# Fitting an antibody to a helical dimerisation domain

The surface this antibody Fv covers is mostly helical, with a hydrophobic patch around a tryptophan and a polar rim that runs into a short loop. It belongs to a plant O-methyltransferase dimerisation domain-containing protein from Bacteroidales bacterium Barb6XT.

Target: MFTEYWKYLTVNAACRLGLFDALKIPMTAKELGGQLNLNERNLTILLKALCSIDFLKYDDSKFSLNEKSTLLTENNPESLKYACMNWAGEH

Starting Fv: VH: EVQLQQSGPELVKPGASVKISCKASGYTFLDYLINWVKQSPEKSLEWIGEMLTVFEAPTYNQNFKAKATLTVDQSSSTAYMQLKSLTSEDSAVYYCAREYISFLSDILIGLDVWGTGTTVTVSS VL: DIQMTQSPASLSASVGATVTITCRTSENIGDGLAWYQQRQGKSPQLLVYAASNLADGVPSRFSGSGSGTQYSLKINSLQSEDVARYYCQHNRSEPFTFGGGTQLEIK

This is the structural model for those sequences.
């Protein structure tokens, strides 16, 4: 399914950009863009996509991790971040 | 050839609704957002909203949130905008336009292909 | 909302002239600015993206420049086919507002 491919690309992009690791507390797109030195427009599209596929929560203009995305942070002992990034690198 | 073909002109009475279609061809539809833009008779342009086509997720300019509803049919590569409770102030040309989705790029490409336009005329 | 002040509102120049259209923004939008050309009775077409990049097929006599809060579209060696209405738009943050437009005519 083409949608499943895009779900993977969406999560992989977030991992490669360090987005999940940057969400130590709930943050706006502007705050994340400033912290990650990323274009706010493209980042906002990515953030909305991640919410649509249930990898982030959105409340009061701020984005935060959920159980799925917590598994994609480097400091989680059960982290899957490295596996996610390696698959995308192979395309 | 990349094209966004819009439905034809609409002449409607106040209080009615209209649904405008925007059929994409010549490219991978789900790789792009579809934006909607209003051009007034005075030629001003206003951004209405956008559809993240792959996840069917609309976003609205606050000024149009009560006026417009964006939908998409992924299988037919067609985006739709419904305008409700029409008044003479809604008389305008409405455009769809595509925007490339890139998560890893730091470049904003803008609206590189625009639809053919749909004139909506609301009788007084 | 980011305000987009485009000037002049209209402008007339001879074939071969150089003209400049400006777009001033109420806050820093970085390189998040695009220019569009709309010929009479036609849909808009992308001319410039990311402040200074020409879209495919756009003649090199067009150029975009600027950063921060001030941006320009320059047309060297004006041609008769350049008669159109020109708009800037930011795509930094929602809503993505447009400038008021500039109508370009040939003397």
């Amino acid at each position: 399914m083409f949608t499943e491919y895009w779900k993977y690309l969406t999560v992989n992009a977030a991992c490669r950009l360090g987005l999940f690791d940057a969400l130590k507390i709930p943050m706006t797109a502007k705050e994340l863009g400033g912290q990650l030195n990323l274009n706010e427009r493209n980042l906002t599209i990515l953030l909305k996509a991640l919410c649509s596929i249930d990898f982030l929560k959105y409340d009061d203009s701020k984005f935060s991790l959920n159980e799925k995305s917590t598994l994609l942070t480097e400091n989680n002992p059960e982290s899957l971040k490295y596996a996610c990034m390696n698959w995308a690198g192979e395309h | 050839e990349v094209q966004l073909q819009q439905s034809g002109p609409e002449l409607v009475k106040p209080g009615a609704s209209v649904k405008i279609s925007c059929k994409a061809s010549g490219y991978t539809f789900l790789d792009y957002l579809i934006n909607w833009v209003k051009q007034s008779p005075e030629k001003s342009l206003e951004w209405i909203g956008e559809m993240l086509t792959v996840f069917e997720a609309p976003t609205y300019n606050q000024n149009f949130k009560a006026k417009a509803t964006l939908t998409v049919d992924q299988s037919s590569s067609t985006a739709y905008m419904q305008l409700k409770s029409l008044t003479s102030e809604d008389s305008a040309v409405y455009y769809c336009a595509r925007e490339y989705i890139s998560f890893l790029s730091d470049i904003l490409i803008g609206l590189d292909v625009w639809g053919t336009g749909t004139t909506v005329t609301v009788s007084s | 909302d980011i305000q987009m002040t485009q000037s002049p509102a209209s402008l007339s120049a001879s074939v071969g002239a150089t003209v400049t259209i400006t777009c001033r923004t109420s806050e820093n939008i970085g390189d998040g600015l695009a220019w569009y050309q709309q010929r009479q009775g036609k849909s808009p077409q992308l001319l410039v993206y990311a402040a200074s990049n020409l879209a495919d097929g756009v003649p090199s006599r067009f150029s975009g420049s600027g950063s921060g809060t001030q941006y320009s579209l320059k047309i060297n060696s004006l041609q008769s086919e350049d008669v159109a209405r020109y708009y800037c738009q930011h795509n930094r943050s929602e809503p993505f507002t447009f400038g008021g437009g500039t109508q370009l005519e040939i003397k």

All structures and changes in binding described here are predictions, not measurements. Numbering is sequential along each chain. Antibody residues carry VH or VL, and unprefixed residues belong to the target. Each mutant is made from, and compared with, the current lead, initially the starting Fv.

## Around the tryptophan patch

The first mutation, VH D31L, replaces an aspartate that lies against W6 and hydrogen-bonds to it. It is predicted to impair binding. Leucine still touches W6 but cannot make the bond, and VH L104 loses A13. A new salt bridge from VH E50 to K48 apparently does not compensate.

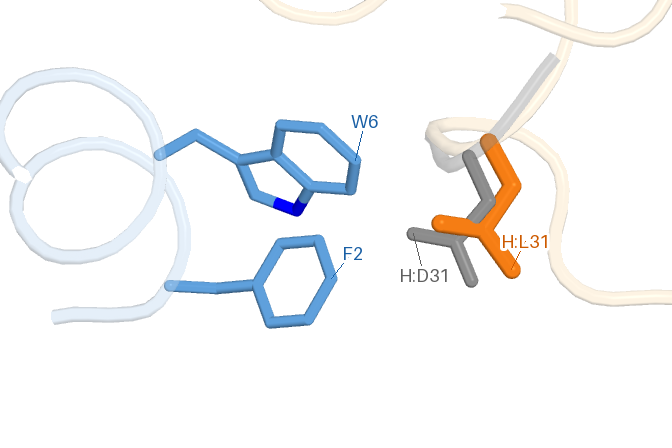
VH D31L near F2 and W6, with the old side chain gray, the new one orange and target residues blue. In every panel, a dashed line is a polar contact in that particular model; the description keeps to bonds found in a majority of the models.

VH L30M, VH L52N and VH L108Y replace leucines that touch F2, A49, and the N39/R41 pair, respectively. This mutant scores below the current lead. The methionine only grazes W6 and the asparagine A49, while the tyrosine rests on R41 and N42. Thinner hydrophobic contact is a plausible cause.

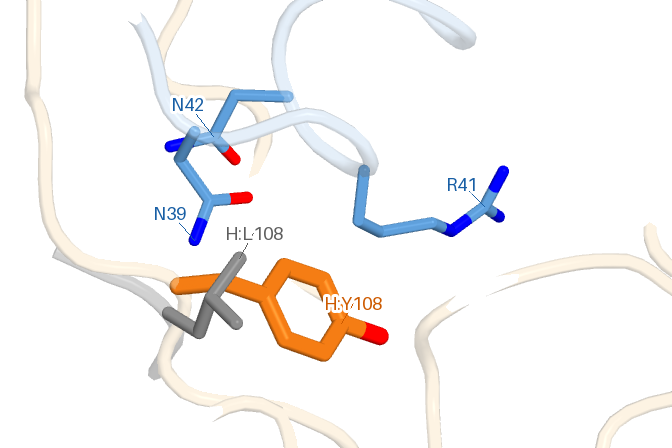
VH L108Y with N39, R41 and N42.

VH F55L changes a ring that contacts T3, W6, K7, A49 and I53. It comes with VH S105Q, at a backbone hydrogen bond to N42, and VH I107Q, at a residue that skims N42. By the model, the mutant is far less likely to bind. It cannot be placed reliably on the target, so no contacts explain the drop.

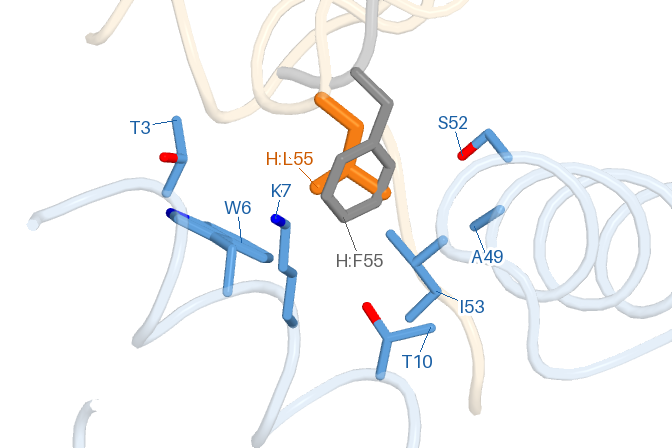
VH F55L with T3, W6, K7, T10, A49, S52 and I53.

VH F55P alone replaces the same ring. The mutant is a far poorer predicted binder, again with no dependable placement. Proline probably gives up the aromatic packing and may also distort CDR-H2.

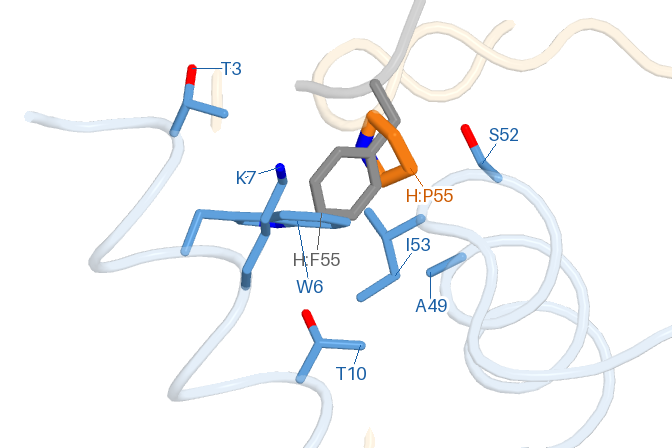
VH F55P with T3, W6, K7, T10, A49, S52 and I53.

## CDR-H3 and its neighbours

VH S102T, VH F103T and VH D106T alter a serine that brushes N42, a ring seated among W6, T10, A13, I45 and L46, and an aspartate with a backbone hydrogen bond to N39. Together they score below the current lead. VH T102 bonds to N42, but the other two threonines hardly reach it, and the N39 bond is gone. Vacating the ring's site likely contributes.

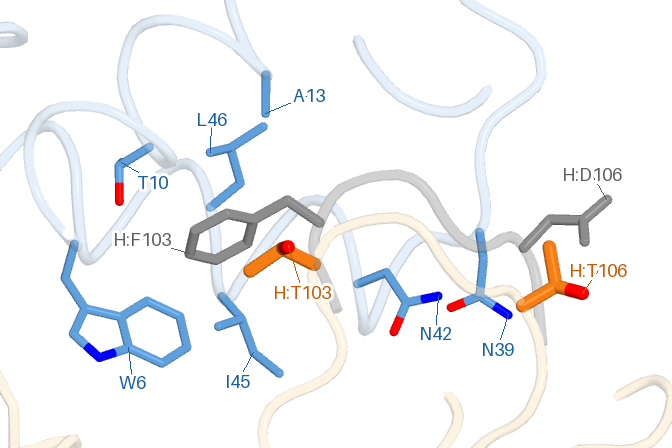
VH F103T and VH D106T with W6, T10, A13, N39, N42, I45 and L46.

The next mutant combines VH V54W, at a contact with W6, with VH S105N and VH D106L, at the backbone bonds to N42 and N39. It is predicted to impair binding severely. The Fv shifts: the tryptophan meets F2, I45 and A49, the asparagine has no stable partner, and the leucine lies against L38, N42 and L46 with a backbone bond to N42. VH F55 loses W6 and K7, suggesting that the new contacts displace more useful ones.

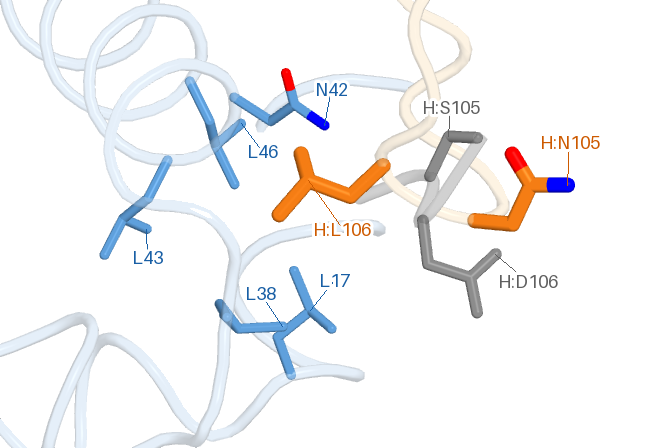
VH D106L and VH S105N near L17, L38, N42, L43 and L46, with the old binder laid onto the new pose.

VH I101A shortens a side chain resting on W6. The result is a poorer predicted binder. Alanine makes no lasting contact, so reaching W6 from here seems to matter.

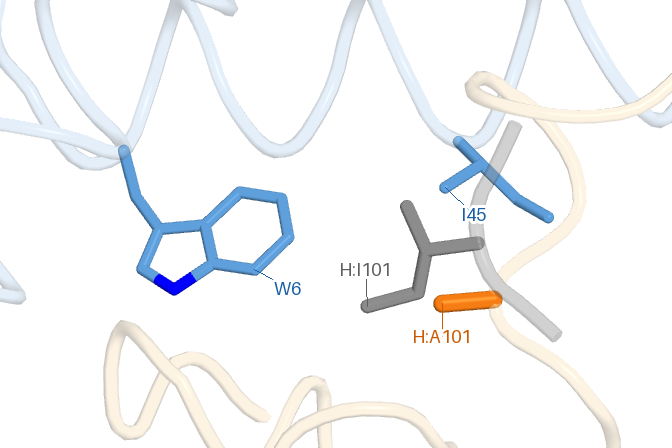
VH I101A with W6 and I45.

VH F55L returns to the ring beside W6, now with VH L104I, at a contact with A13 and L17, and VH S105T, at the N42 bond. The mutant scores below the current lead. VH L55 retains only A49 and I53, and the other two residues disengage. Both the missing ring and the added β-branching in CDR-H3 could be responsible.

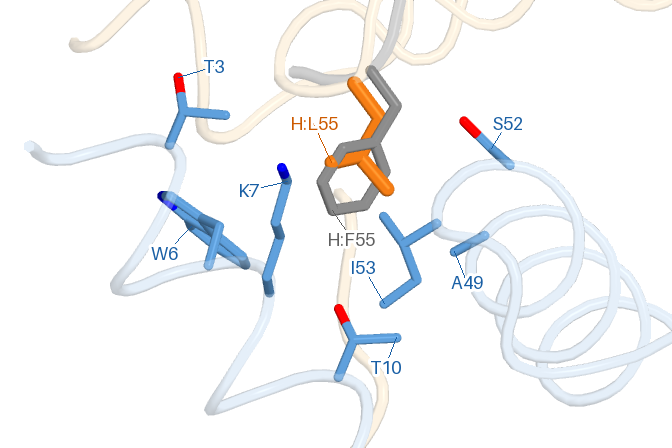
VH F55L amid T3, W6, K7, T10, A49, S52 and I53.

VH I107S replaces the isoleucine that skims N42. Predicted binding is about the same, and the current lead stays. Serine finds no steady contact and VH L104 loses L17, which suggests that neither the isoleucine nor that contact contributes much.

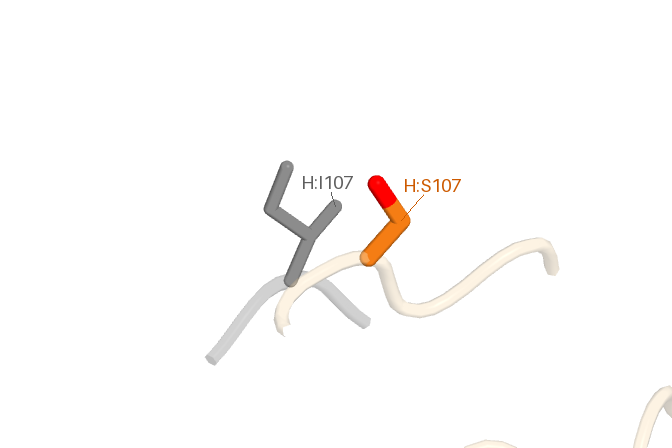
VH I107S, with no target residue close enough to draw.

VH F103N, VH L104W and VH D106E change the CDR-H3 ring, its neighbour on A13 and L17, and the residue bonded to N39. The model makes this mutant less likely to bind. Asparagine leaves the patch, and glutamate only brushes N37, N39 and N42. Tryptophan covers A13, I45 and L46 but not W6 or T10, so it seems an incomplete substitute for the phenylalanine.

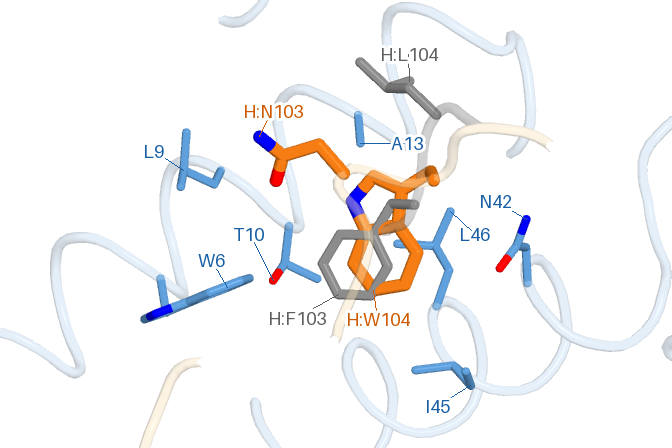
VH L104W and VH F103N with W6, L9, T10, A13, N42, I45 and L46.

## Along the N-terminal helix

VH T28D puts a charge where threonine touches F2. The mutant scores about level with the current lead and is not kept. Aspartate does not hold the contact, so this peripheral interaction appears dispensable.

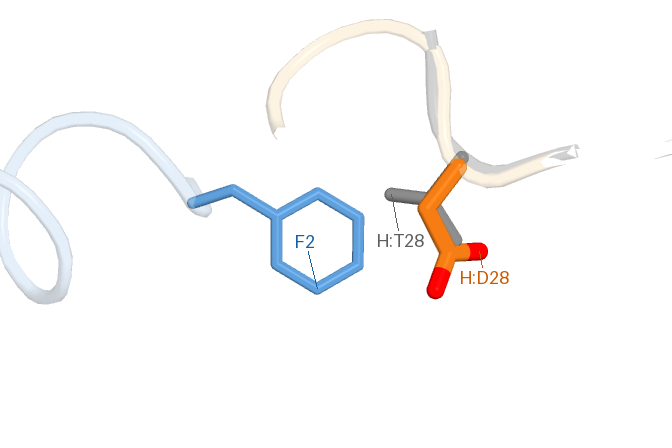
VH T28D beside F2.

VH F55Y adds a hydroxyl to the ring lying among T3, W6, K7, A49 and I53. It is predicted to improve binding, and the mutant becomes the current lead. Tyrosine keeps those contacts, adds S52, and hydrogen-bonds to T10 and the backbone of W6 and K7. The gain likely comes from satisfying polar groups without sacrificing aromatic packing.

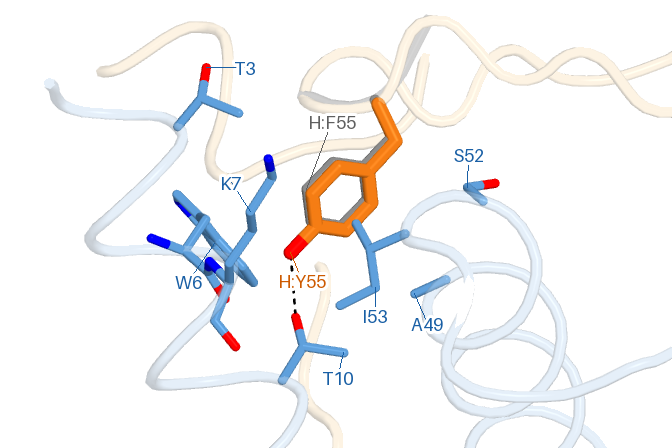
VH F55Y with T3, W6, K7, T10, A49, S52 and I53.

On that background, VH F103W enlarges the ring touching W6, T10, A13, I45 and L46. This is a poorer predicted binder. Tryptophan trades T10 for A49, while VH L30 loses F2, VH Y55 loses T3 and VH I101 loses W6. The extra bulk may nudge other residues off the helix.

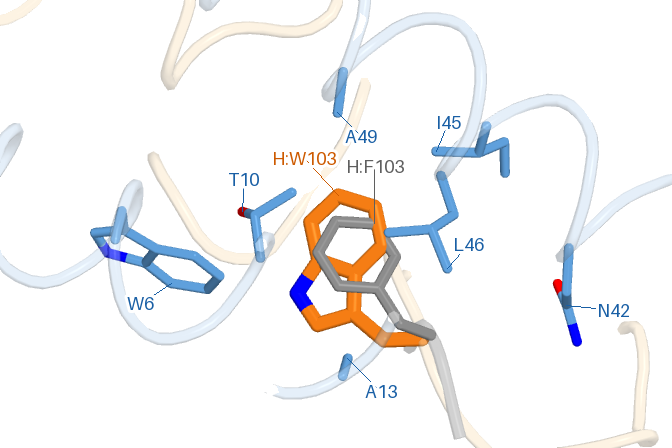
VH F103W with W6, T10, A13, N42, I45, L46 and A49.

## Between the polar rim and the patch

VH S105A removes the hydroxyl from the serine with a backbone bond to N42. Predicted binding is essentially unchanged, and serine is retained. Alanine preserves the bond, so the hydroxyl seems unnecessary. Asparagine and threonine lose that bond in their combined mutants, hinting that small size matters.

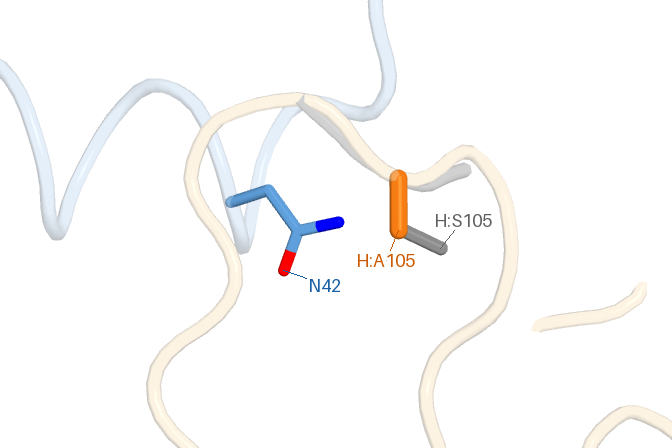
VH S105A beside N42.

VH L30F, VH L52M and VH D106N change the leucines on F2 and A49 and the aspartate bonded to N39. The mutant scores above the current lead and replaces it. Phenylalanine spans F2 and W6, methionine reaches I45, K48 and A49, and asparagine lies against L38 and N39 while bonding to the N39 backbone. VH I107 also gains a backbone bond to N42. Broader contact probably explains the improvement, though no single mutation can be credited.

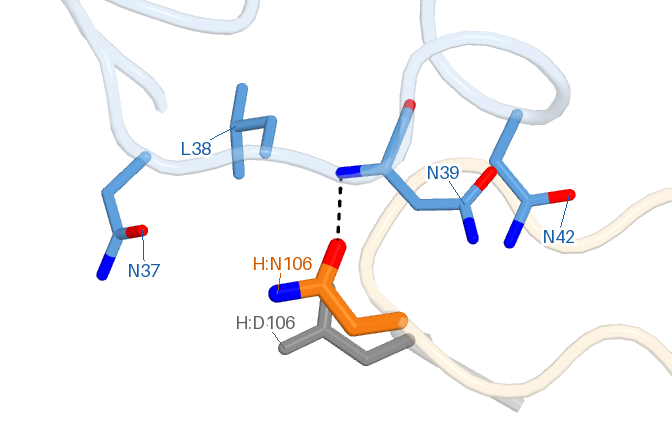
VH D106N with N37, L38, N39 and N42.

Next, VH F30A removes the ring on F2 and W6, VH Y55F removes the hydroxyl bonded to W6, K7 and T10, and VH S102F enlarges the serine near N42. The combination is predicted to impair binding. Alanine scarcely reaches the helix, and VH F55 packs without the hydrogen bonds. These losses seem to outweigh the gains, which include a backbone bond from VH F102 to N42.

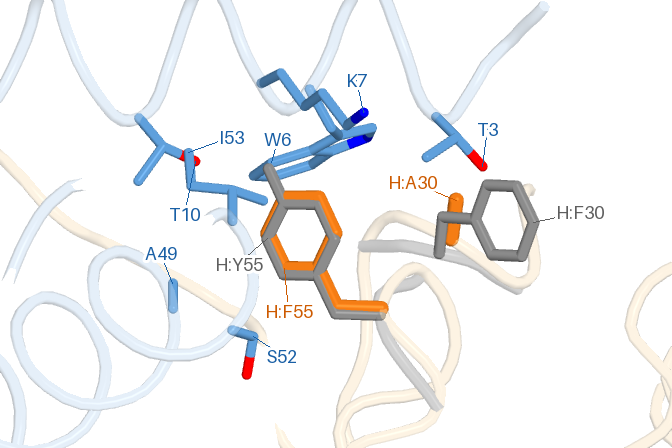
VH Y55F and VH F30A with T3, W6, K7, T10, A49, S52 and I53.

VH D31I and VH S102Q change residues now only grazing W6 and N42, while VH F103L replaces the ring reaching from W6 to L46. This mutant scores far below the current lead. Isoleucine rests on W6 and glutamine stays marginal, but leucine keeps only L46. VH Y55 also stops packing against K7, and VH I101 against W6. Leucine is probably too small to bridge the helices, although its effect is not isolated.

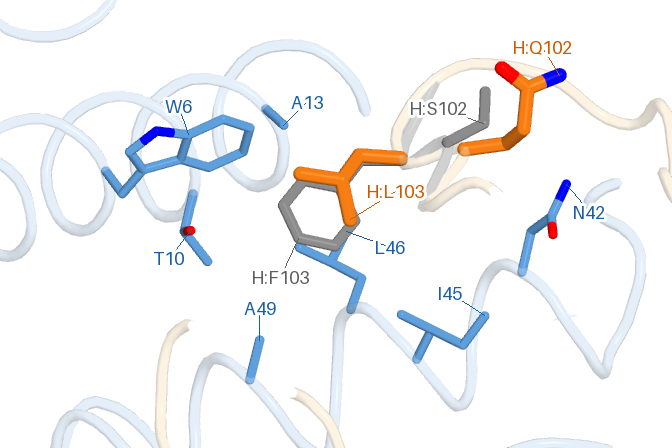
VH F103L and VH S102Q with W6, T10, A13, N42, I45, L46 and A49.

## The whole interface

The best design carries VH L30F, VH L52M, VH F55Y and VH D106N. It is a far better predicted binder than the starting Fv, and its interface is modelled with confidence.

Final Fv: VH: EVQLQQSGPELVKPGASVKISCKASGYTFFDYLINWVKQSPEKSLEWIGEMMTVYEAPTYNQNFKAKATLTVDQSSSTAYMQLKSLTSEDSAVYYCAREYISFLSNILIGLDVWGTGTTVTVSS VL: DIQMTQSPASLSASVGATVTITCRTSENIGDGLAWYQQRQGKSPQLLVYAASNLADGVPSRFSGSGSGTQYSLKINSLQSEDVARYYCQHNRSEPFTFGGGTQLEIK

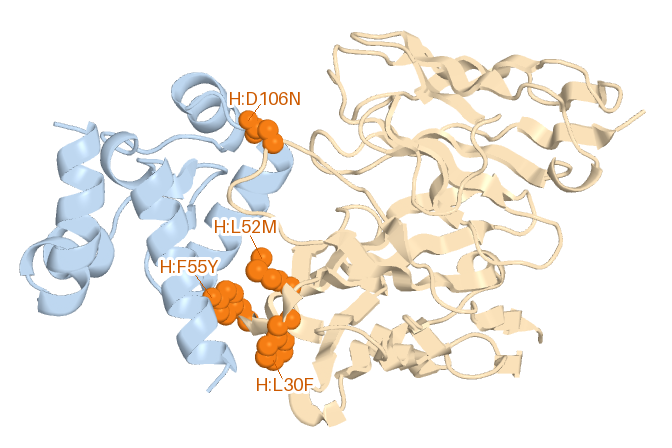
The final complex, with the target pale blue, the binder pale orange and side chains that differ from the start as orange spheres.

The predictions favor two aromatic anchors bridging the target's helices. Tyrosine at VH 55 combines packing with hydrogen bonds, and phenylalanine at VH 103 fits among W6, T10, A13, I45 and L46. Around them, they favor hydrophobic side chains long enough to reach the surface: VH I101 on W6 and, as a set with VH N106 on the loop, VH F30 and VH M52.

At the rim, a small residue at VH 105 preserves the backbone bond to N42. Charges are paired, with VH E50 and VH E99 on R41, VL E94 on R41 and K48, and VL R92 on E40, though no mutant tests these directly. VH 28 and VH 107 appear to tolerate change.

By these predictions, the changes to avoid are losing either anchor ring, enlarging VH 103 to tryptophan, shortening VH 101 and making VH 31 hydrophobic. Added bulk is also disfavored wherever it pulls established contacts away from W6.